Biochemist: The target is a DUF2513 domain-containing protein, or possibly one domain of it, and the binder is a 73-residue minibinder.

Target sequence: MKLNYDCIRDILLTVESLDRIDSSVYLDDYKKYKLLEKYSNDEIQYHSIKLIQEEYVQGLKVSGSDITNAIFMEDLTWKGHELLNDIRSESVFKETKTKVINSIGTVSLSIFQQLAVDIAMKTLGLK

Starting binder: DIYDEAAADLRENFPELSHEEVLRLVARVQAVREPGYGGYSPDRERTLEKIRRRLSALDPEKAAEFLARYLGL

A model of the two together, with the target as the first chain:
């Protein structure tokens, strides 16, 4: 599945918005979150697992001998906070997506983040 | 396995818990018993307190039995 940068940003924003110490996003019930309800189950699963694997999001996974595995997203890592902050601006995010789509079509998340930083620095007059 | 047993015990002894809450509590038990499983290593003391606080609010005696059986407390 191709990276959907909108889905990634909306997941990060949703995890950041958890305002209780015991709160978590249960992936099987993700549609209760306004920002996430528009995505398919496959999109949410793929991008959430990717964010946990790449250490942007702290997750919990339960596995037993049963066929069902449950995944919870509990918090952003420091790396996750940095990524979200670099892509939080709607104008920066939109311009970054446009540059990626018009050129290669898809880049790694770390390259996407670096492009967003470059665009933000240009906007601030630092480049 | 022990995590299937923990889930069954939570459902039986704490019927107020939703399906999601049971799974989340079992995931926390697993994180305490197997640090680093699935690439996640939460703070042990904080994770224990989340389990204890939730179960004790429902039934302190059954919470103590659960903690002793699955977490050695």
């Amino acid at each position: 599945m191709k990276l959907n940068y909108d889905c990634i940003r909306d997941i990060l924003l949703t995890v950041e918005s958890l305002d209780r110490i015991d709160s978590s996003v249960y992936l099987d019930d993700y549609k209760k979150y306004k920002l996430l309800e528009k995505y398919s189950n496959d999109e949410i699963q793929y991008h959430s697992i990717k964010l946990i694997q790449e250490e942007y999001v702290q997750g919990l996974k339960v596995s037993g001998s049963d066929i069902t595995n449950a995944i919870f997203m509990e918090d952003l890592t420091w790396k996750g906070h940095e990524l979200l902050n670099d892509i939080r601006s709607e104008s920066v995010f939109k311009e970054t997506k446009t540059k990626v789509i018009n050129s290669i079509g898809t880049v790694s998340l770390s390259i996407f983040q670096q492009l967003a930083v470059d665009i933000a620095m240009k906007t601030l007059g630092l480049k | 396995d022990i995590y299937d047993e923990a889930a069954a015990d939570l459902r039986e002894n704490f019927p107020e818990l939703s399906h999601e809450e049971v799974l989340r509590l079992v995931a926390r038990v697993q994180a305490v018993r197997e640090p680093g499983y699935g690439g996640y290593s939460p703070d042990r003391e904080r994770t224990l307190e989340k389990i204890r606080r939730r179960l004790s609010a429902l039934d302190p005696e059954k919470a103590a039995e659960f903690l002793a059986r699955y977490l050695g407390l």

What is the site like?

Structural biologist: It is mostly beta strand, with hydrophobic target residues such as Leu60, Val62 and Phe72 among polar ones such as Gln58 and Glu74. Every structure and outcome here is predicted by computation, and no binding has been measured.

Biochemist: Tell me plainly whether mutating the binder with p.Arg24Ile, p.Ala27Met, p.Tyr40Asp and p.Arg53Lys helps or harms binding.

Structural biologist: It harms predicted binding. Neither this mutant nor the starting binder can be placed reliably on the target, so contacts offer no explanation. The starting binder remains our template, the best design so far.

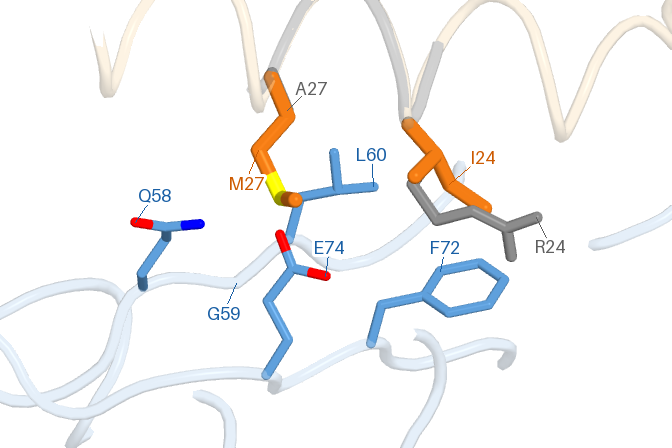
Binder mutations p.Ala27Met and p.Arg24Ile, with the old binder overlaid on the new pose, old side chains gray, new ones orange, and target residues including Leu60 and Phe72 blue. In every panel, a dashed line is a polar contact in that particular model; only those that persist from model to model count as bonds in the text.

Biochemist: Would p.Asp1Ile tighten or loosen the grip?

Structural biologist: Neither, the prediction suggests. The binder's first residue trades an acid for a hydrocarbon, and the docking stays uncertain.

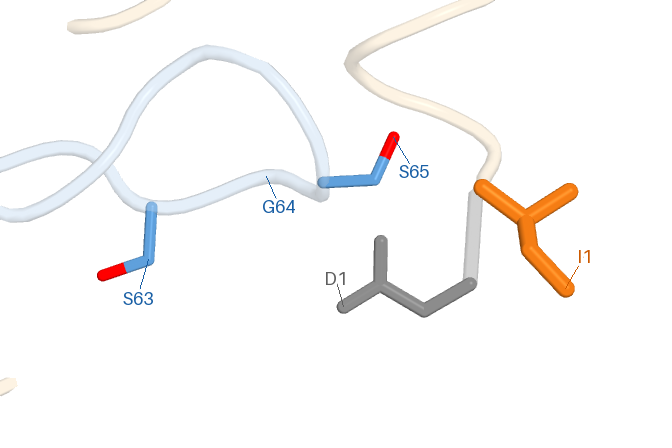
Binder p.Asp1Ile with target Ser63, Gly64 and Ser65.

Biochemist: How do p.Asp1Tyr, p.Glu20Asp, p.Tyr40Arg and p.Arg53Leu affect recognition?

Structural biologist: Predicted recognition suffers. Several charges change at once, and without a trustworthy arrangement I cannot blame any single mutation.

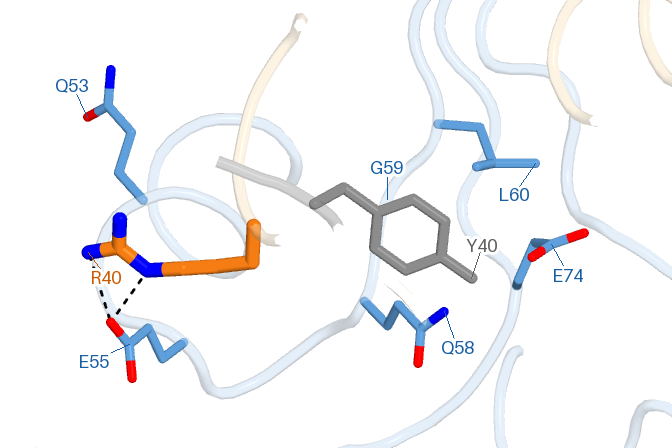
Binder p.Tyr40Arg with target Gln53, Glu55 and Gln58.

Biochemist: Is p.Val22Thr an upgrade?

Structural biologist: More of a predicted sidegrade. Threonine adds a hydroxyl to the binder's second helix but finds no lasting partner on the target. The template stays.

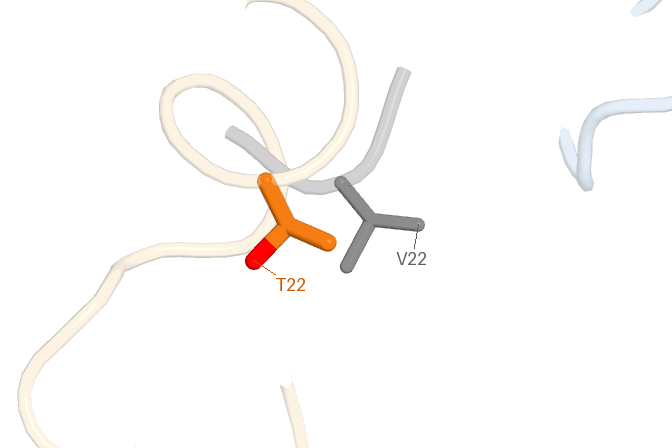
Binder p.Val22Thr, with no target residue near enough to draw.

Biochemist: Would p.Ala27Glu strengthen the grip?

Structural biologist: No, it weakens the modelled grip. A larger, charged side chain may be unwelcome there on helix two, but neither version docks convincingly enough to show why.

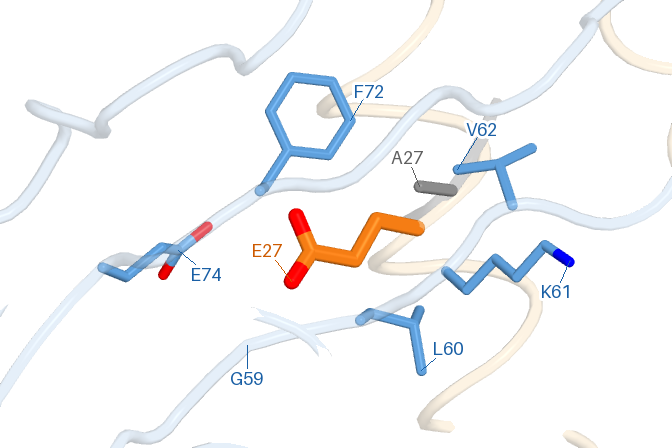
Binder p.Ala27Glu with target Leu60, Val62 and Phe72.

Biochemist: Is p.Tyr40Phe likely to hurt the interaction?

Structural biologist: No, it is predicted to help, and this mutant becomes the template. The binder now has a defined placement, with Phe40, in a loop, nestled against target Ile52, Gly59, Leu60, Lys61 and Ile71. Only a hydroxyl is removed, so I infer that this largely nonpolar spot accommodates the ring better without it.

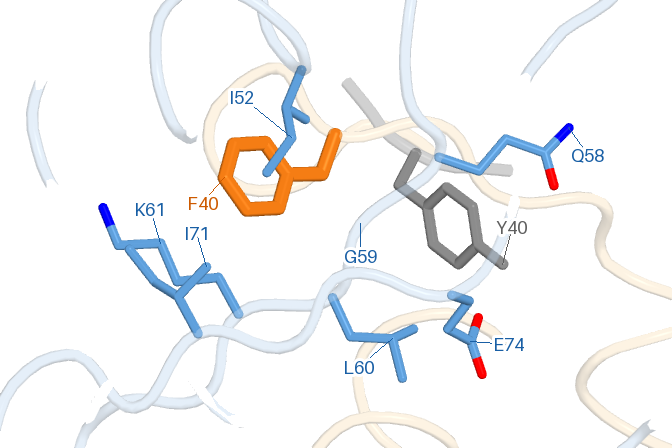
Binder p.Tyr40Phe with target Ile52, Gly59, Leu60, Lys61 and Ile71.

Biochemist: Does p.His19Asn help or harm?

Structural biologist: Neither, really, in the model. Neither residue at this helix-two position engages the target consistently. Elsewhere, binder Glu20 gains a salt bridge to target Lys32 and binder Gln30 meets target Val62, without net benefit, so the mutation is dropped.

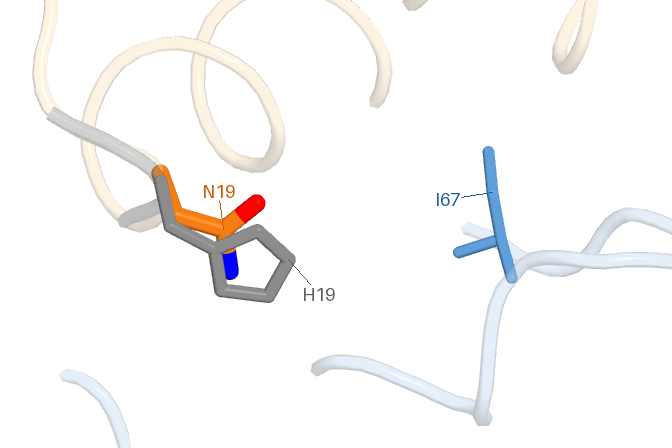
Binder p.His19Asn with target Ile67.

Biochemist: Would p.Arg24Lys tighten or loosen the hold?

Structural biologist: Tighten it, by prediction, so Lys24 joins Phe40 in the template. From helix two, both arginine and lysine hydrogen-bond to target Ser24 and lie against target Phe72. Each offers a nonpolar stem and a charged tip, and the contacts do not explain lysine's advantage.

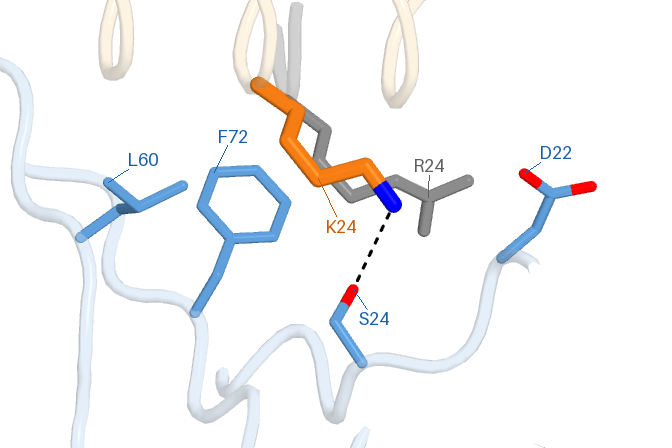
Binder p.Arg24Lys with target Ser24 and Phe72.

Biochemist: What happens to recognition with p.Asp9Glu, p.Glu12Arg, p.Phe40Leu and p.Pro42Glu?

Structural biologist: Predicted recognition suffers badly, and the docking becomes unreliable. In the template, binder positions 9 and 12 make no persistent contact, whereas Phe40 fills the spot beside target Ile52 and binder Pro42 rests on target Leu60. That makes the loop mutations the likelier culprits, though this mutant cannot separate them.

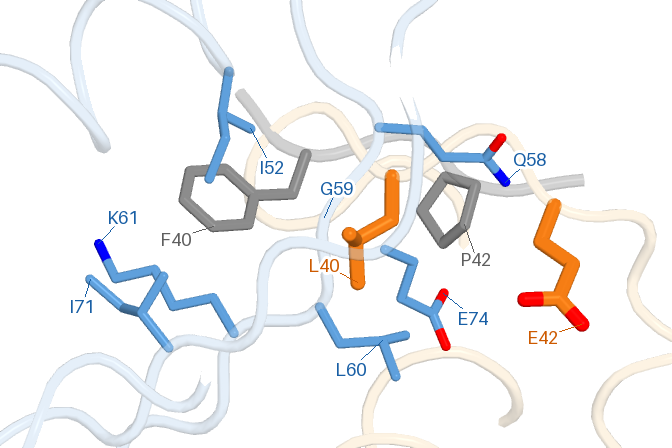
Binder p.Phe40Leu and p.Pro42Glu with target Ile52, Leu60 and Ile71.

Biochemist: Are p.Leu23Ile, p.Ala27Gly, p.Ala31Leu and p.Pro42Ile together an upgrade?

Structural biologist: No, a predicted downgrade. Binder Ala27 sits against target Val62 and Phe72, while glycine only grazes target Leu60 and Val62. Binder Ile23 keeps its hydrophobic partners, Leu31 merely skims the surface, and position 42 shifts from target Leu60 to Gln58. Binder Asp4 also loses its hydrogen bond to the backbone of target Ser65. Glycine may cost both packing and helix stability, but its effect is not isolated.

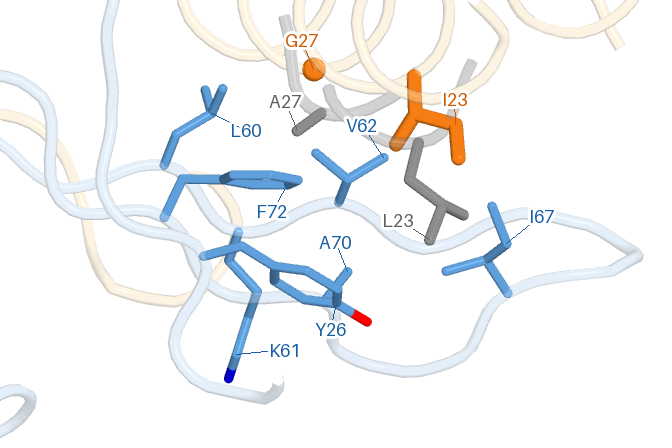
Binder p.Leu23Ile and p.Ala27Gly with target Val62, Ile67 and Phe72.

Biochemist: Would p.Arg46Ile strengthen binding?

Structural biologist: No, predicted binding weakens. Neither side chain on helix three holds onto the target. Binder Phe40 loses touch with target Ile71, while binder Asp4 and Leu23 gain contacts with target Thr68, so the cause is unclear and perhaps indirect.

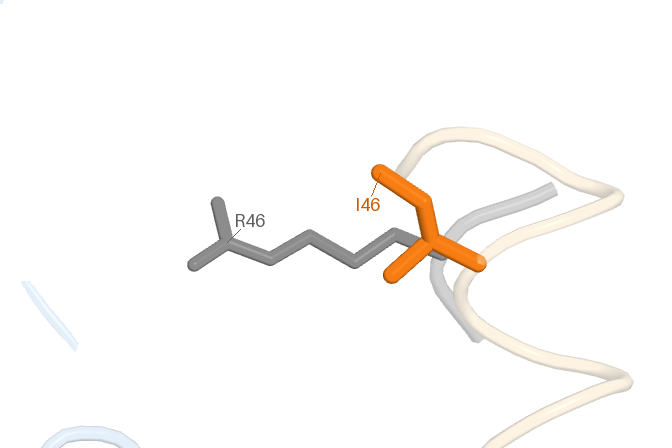
Binder p.Arg46Ile, with no target residue within drawing range.

Biochemist: Is p.Arg28Trp likely to hurt?

Structural biologist: Yes, the predicted damage is large. Arg28, on binder helix two, leans on target Leu60 and forms a salt bridge with target Glu74. With tryptophan, no dependable placement remains. It cannot make that bridge, and its rigid bulk may not fit.

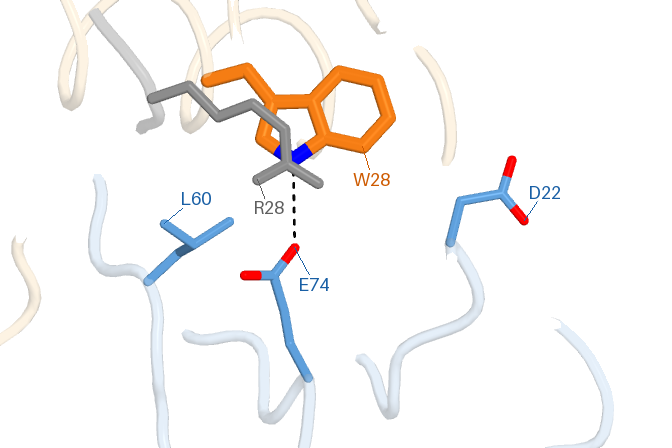
Binder p.Arg28Trp with target Asp22, Leu60 and Glu74.

Biochemist: Do p.Ala7Ile, p.His19Phe, p.Glu20Met and p.Lys24Ile help or harm?

Structural biologist: They harm computed binding severely. Binder Ile7 and Phe19 find no stable partners, although Met20 reaches target Tyr26 and Phe72. Binder Ile24 still meets target Phe72 but cannot hydrogen-bond to target Ser24, and binder Leu23 slips off that same phenylalanine. Those losses may matter, and extra hydrophobic surface alone seems insufficient.

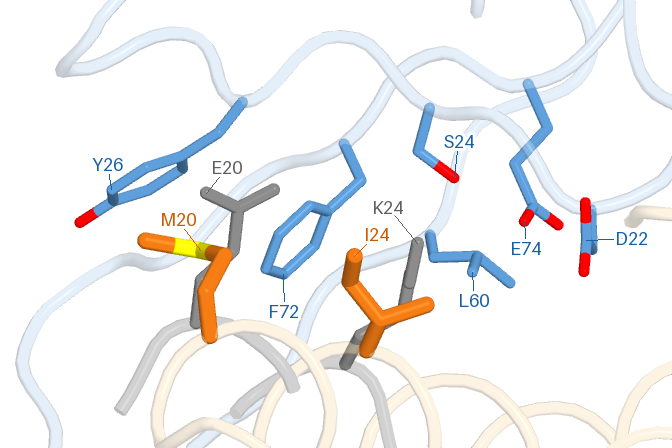
Binder p.Lys24Ile and p.Glu20Met with target Ser24, Tyr26 and Phe72.

Biochemist: Would p.Phe40Leu alone tighten or loosen the grip?

Structural biologist: Loosen it greatly, in the prediction. Without the ring that lies against target Ile52, Ile71 and Gly59 through Lys61, the binder has no clear placement. Leucine is hydrophobic too, so the ring's size and flatness probably matter. This mutation could by itself account for the decline of the earlier mutant containing it.

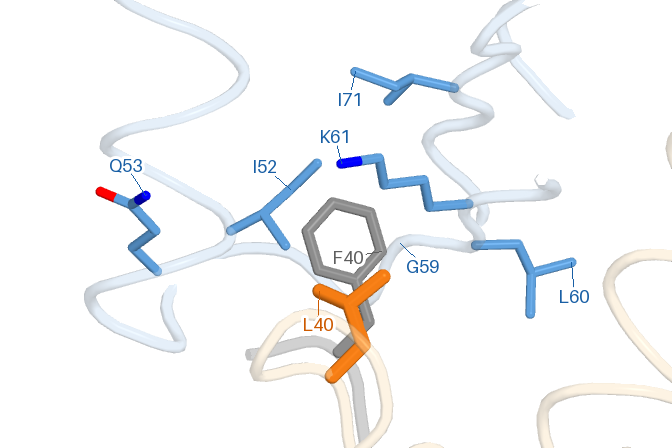
Binder p.Phe40Leu with target Ile52, Gly59, Lys61 and Ile71.

Biochemist: How does recognition respond to p.Glu20Val, p.Val26Asn, p.Arg28Thr and p.Tyr37Glu?

Structural biologist: Modelled recognition looks essentially the same, so the template stands. Binder Val20 keeps contact with target Tyr26 and removes a like charge near target Asp29. The other mutations give up, respectively, close packing with target Val62, the bridge to target Glu74 and contact with target Lys61. New backbone hydrogen bonds from binder Gly39 to target Ile52, Gln58 and Gly59 may compensate. Since the bridge is dispensable here, bulk seems the better explanation for tryptophan's effect at position 28.

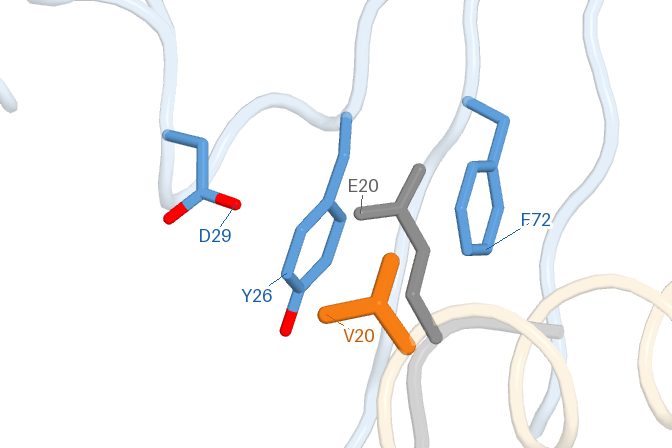
Binder p.Glu20Val with target Tyr26, Asp29 and Phe72.

Biochemist: Is combining p.Ala7Met, p.Glu20Asp, p.Phe40Tyr and p.Pro42Val an upgrade?

Structural biologist: No, a computed downgrade. Binder Tyr40 contacts target Ile52 and Gln53, giving up the strand that phenylalanine covers. The shorter binder Asp20 only brushes target Tyr26, binder Met7 stays peripheral, and binder Val42 meets target Gln58 as well as Leu60. The ring's shift fits an unwelcome hydroxyl, though the other mutations may contribute.

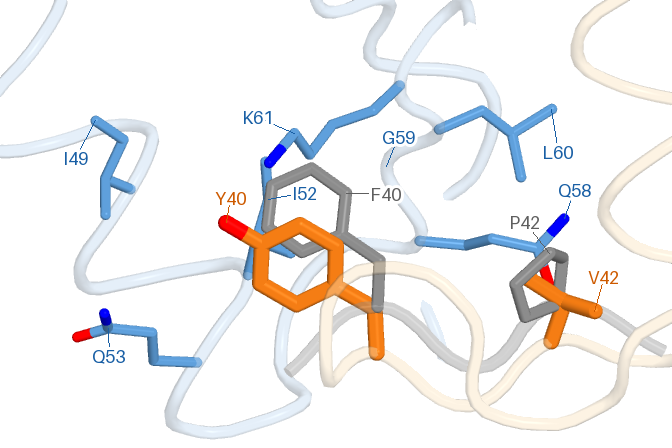
Binder p.Phe40Tyr and p.Pro42Val with target Ile52, Gln53, Gln58 and Leu60.

Biochemist: Would p.Arg28Leu, p.Tyr37Asp, p.Lys50Arg and p.Tyr70Phe strengthen the grip?

Structural biologist: Yes, predicted binding strengthens greatly, and this becomes the template. Binder Leu28 loses the bridge to target Glu74 but stays against target Leu60, a natural hydrophobic pairing. Binder Arg50, on helix three, bridges to that glutamate as lysine does in the previous template. Binder Asp37 lets go of target Lys61, and binder position 70 remains outside the interface. Elsewhere, binder Tyr3 and Leu23 gain packing with target Val62 and Tyr26 respectively, while binder Asp4 hydrogen-bonds to target Thr68 and escapes the like charge of target Asp66. No single mutation can take the credit.

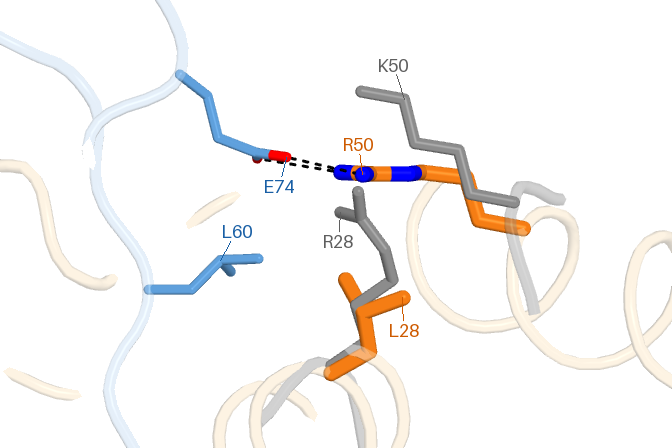
Binder p.Lys50Arg and p.Arg28Leu with target Leu60 and Glu74.

Biochemist: Which design is best overall?

Structural biologist: That one, with a confidently modelled interface and far better predicted binding than the start. It carries p.Arg24Lys, p.Arg28Leu, p.Tyr37Asp, p.Tyr40Phe, p.Lys50Arg and p.Tyr70Phe.

Final binder: DIYDEAAADLRENFPELSHEEVLKLVALVQAVREPGDGGFSPDRERTLERIRRRLSALDPEKAAEFLARFLGL

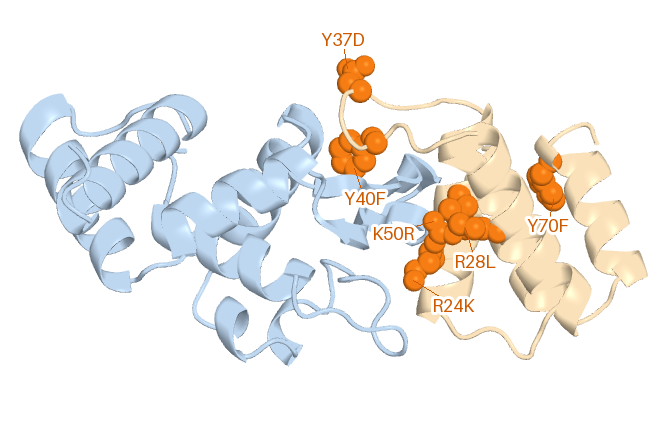
The whole final complex, with the target pale blue, the binder pale orange and side chains that differ from the start as orange spheres.

Biochemist: So what does this target want from a binder?

Structural biologist: The predictions most clearly favor phenylalanine at binder position 40, against target Ile52, Ile71 and Gly59 through Lys61. Beside it, binder Gly39 supplies backbone hydrogen bonds and Pro42 covers target Leu60.

Along binder helix two, they favor small to medium nonpolar residues, Leu23, Val26, Ala27 and Leu28, over the target's Leu60, Val62 and Phe72 patch, with binder Lys24 reaching target Ser24. Polar links complete the interface, from binder Asp4 to target Ser65 and Thr68, and from a positive side chain at binder position 50 to target Glu74. Only Phe40 and Lys24 show gains as single mutations, so the rest is less certain.

The predictions argue against leucine or tyrosine at binder position 40, tryptophan at 28, glutamate at 27 and isoleucine at 46. More tentatively, they disfavor glycine at 27 and trading the hydrogen bond at 24 for hydrophobic surface.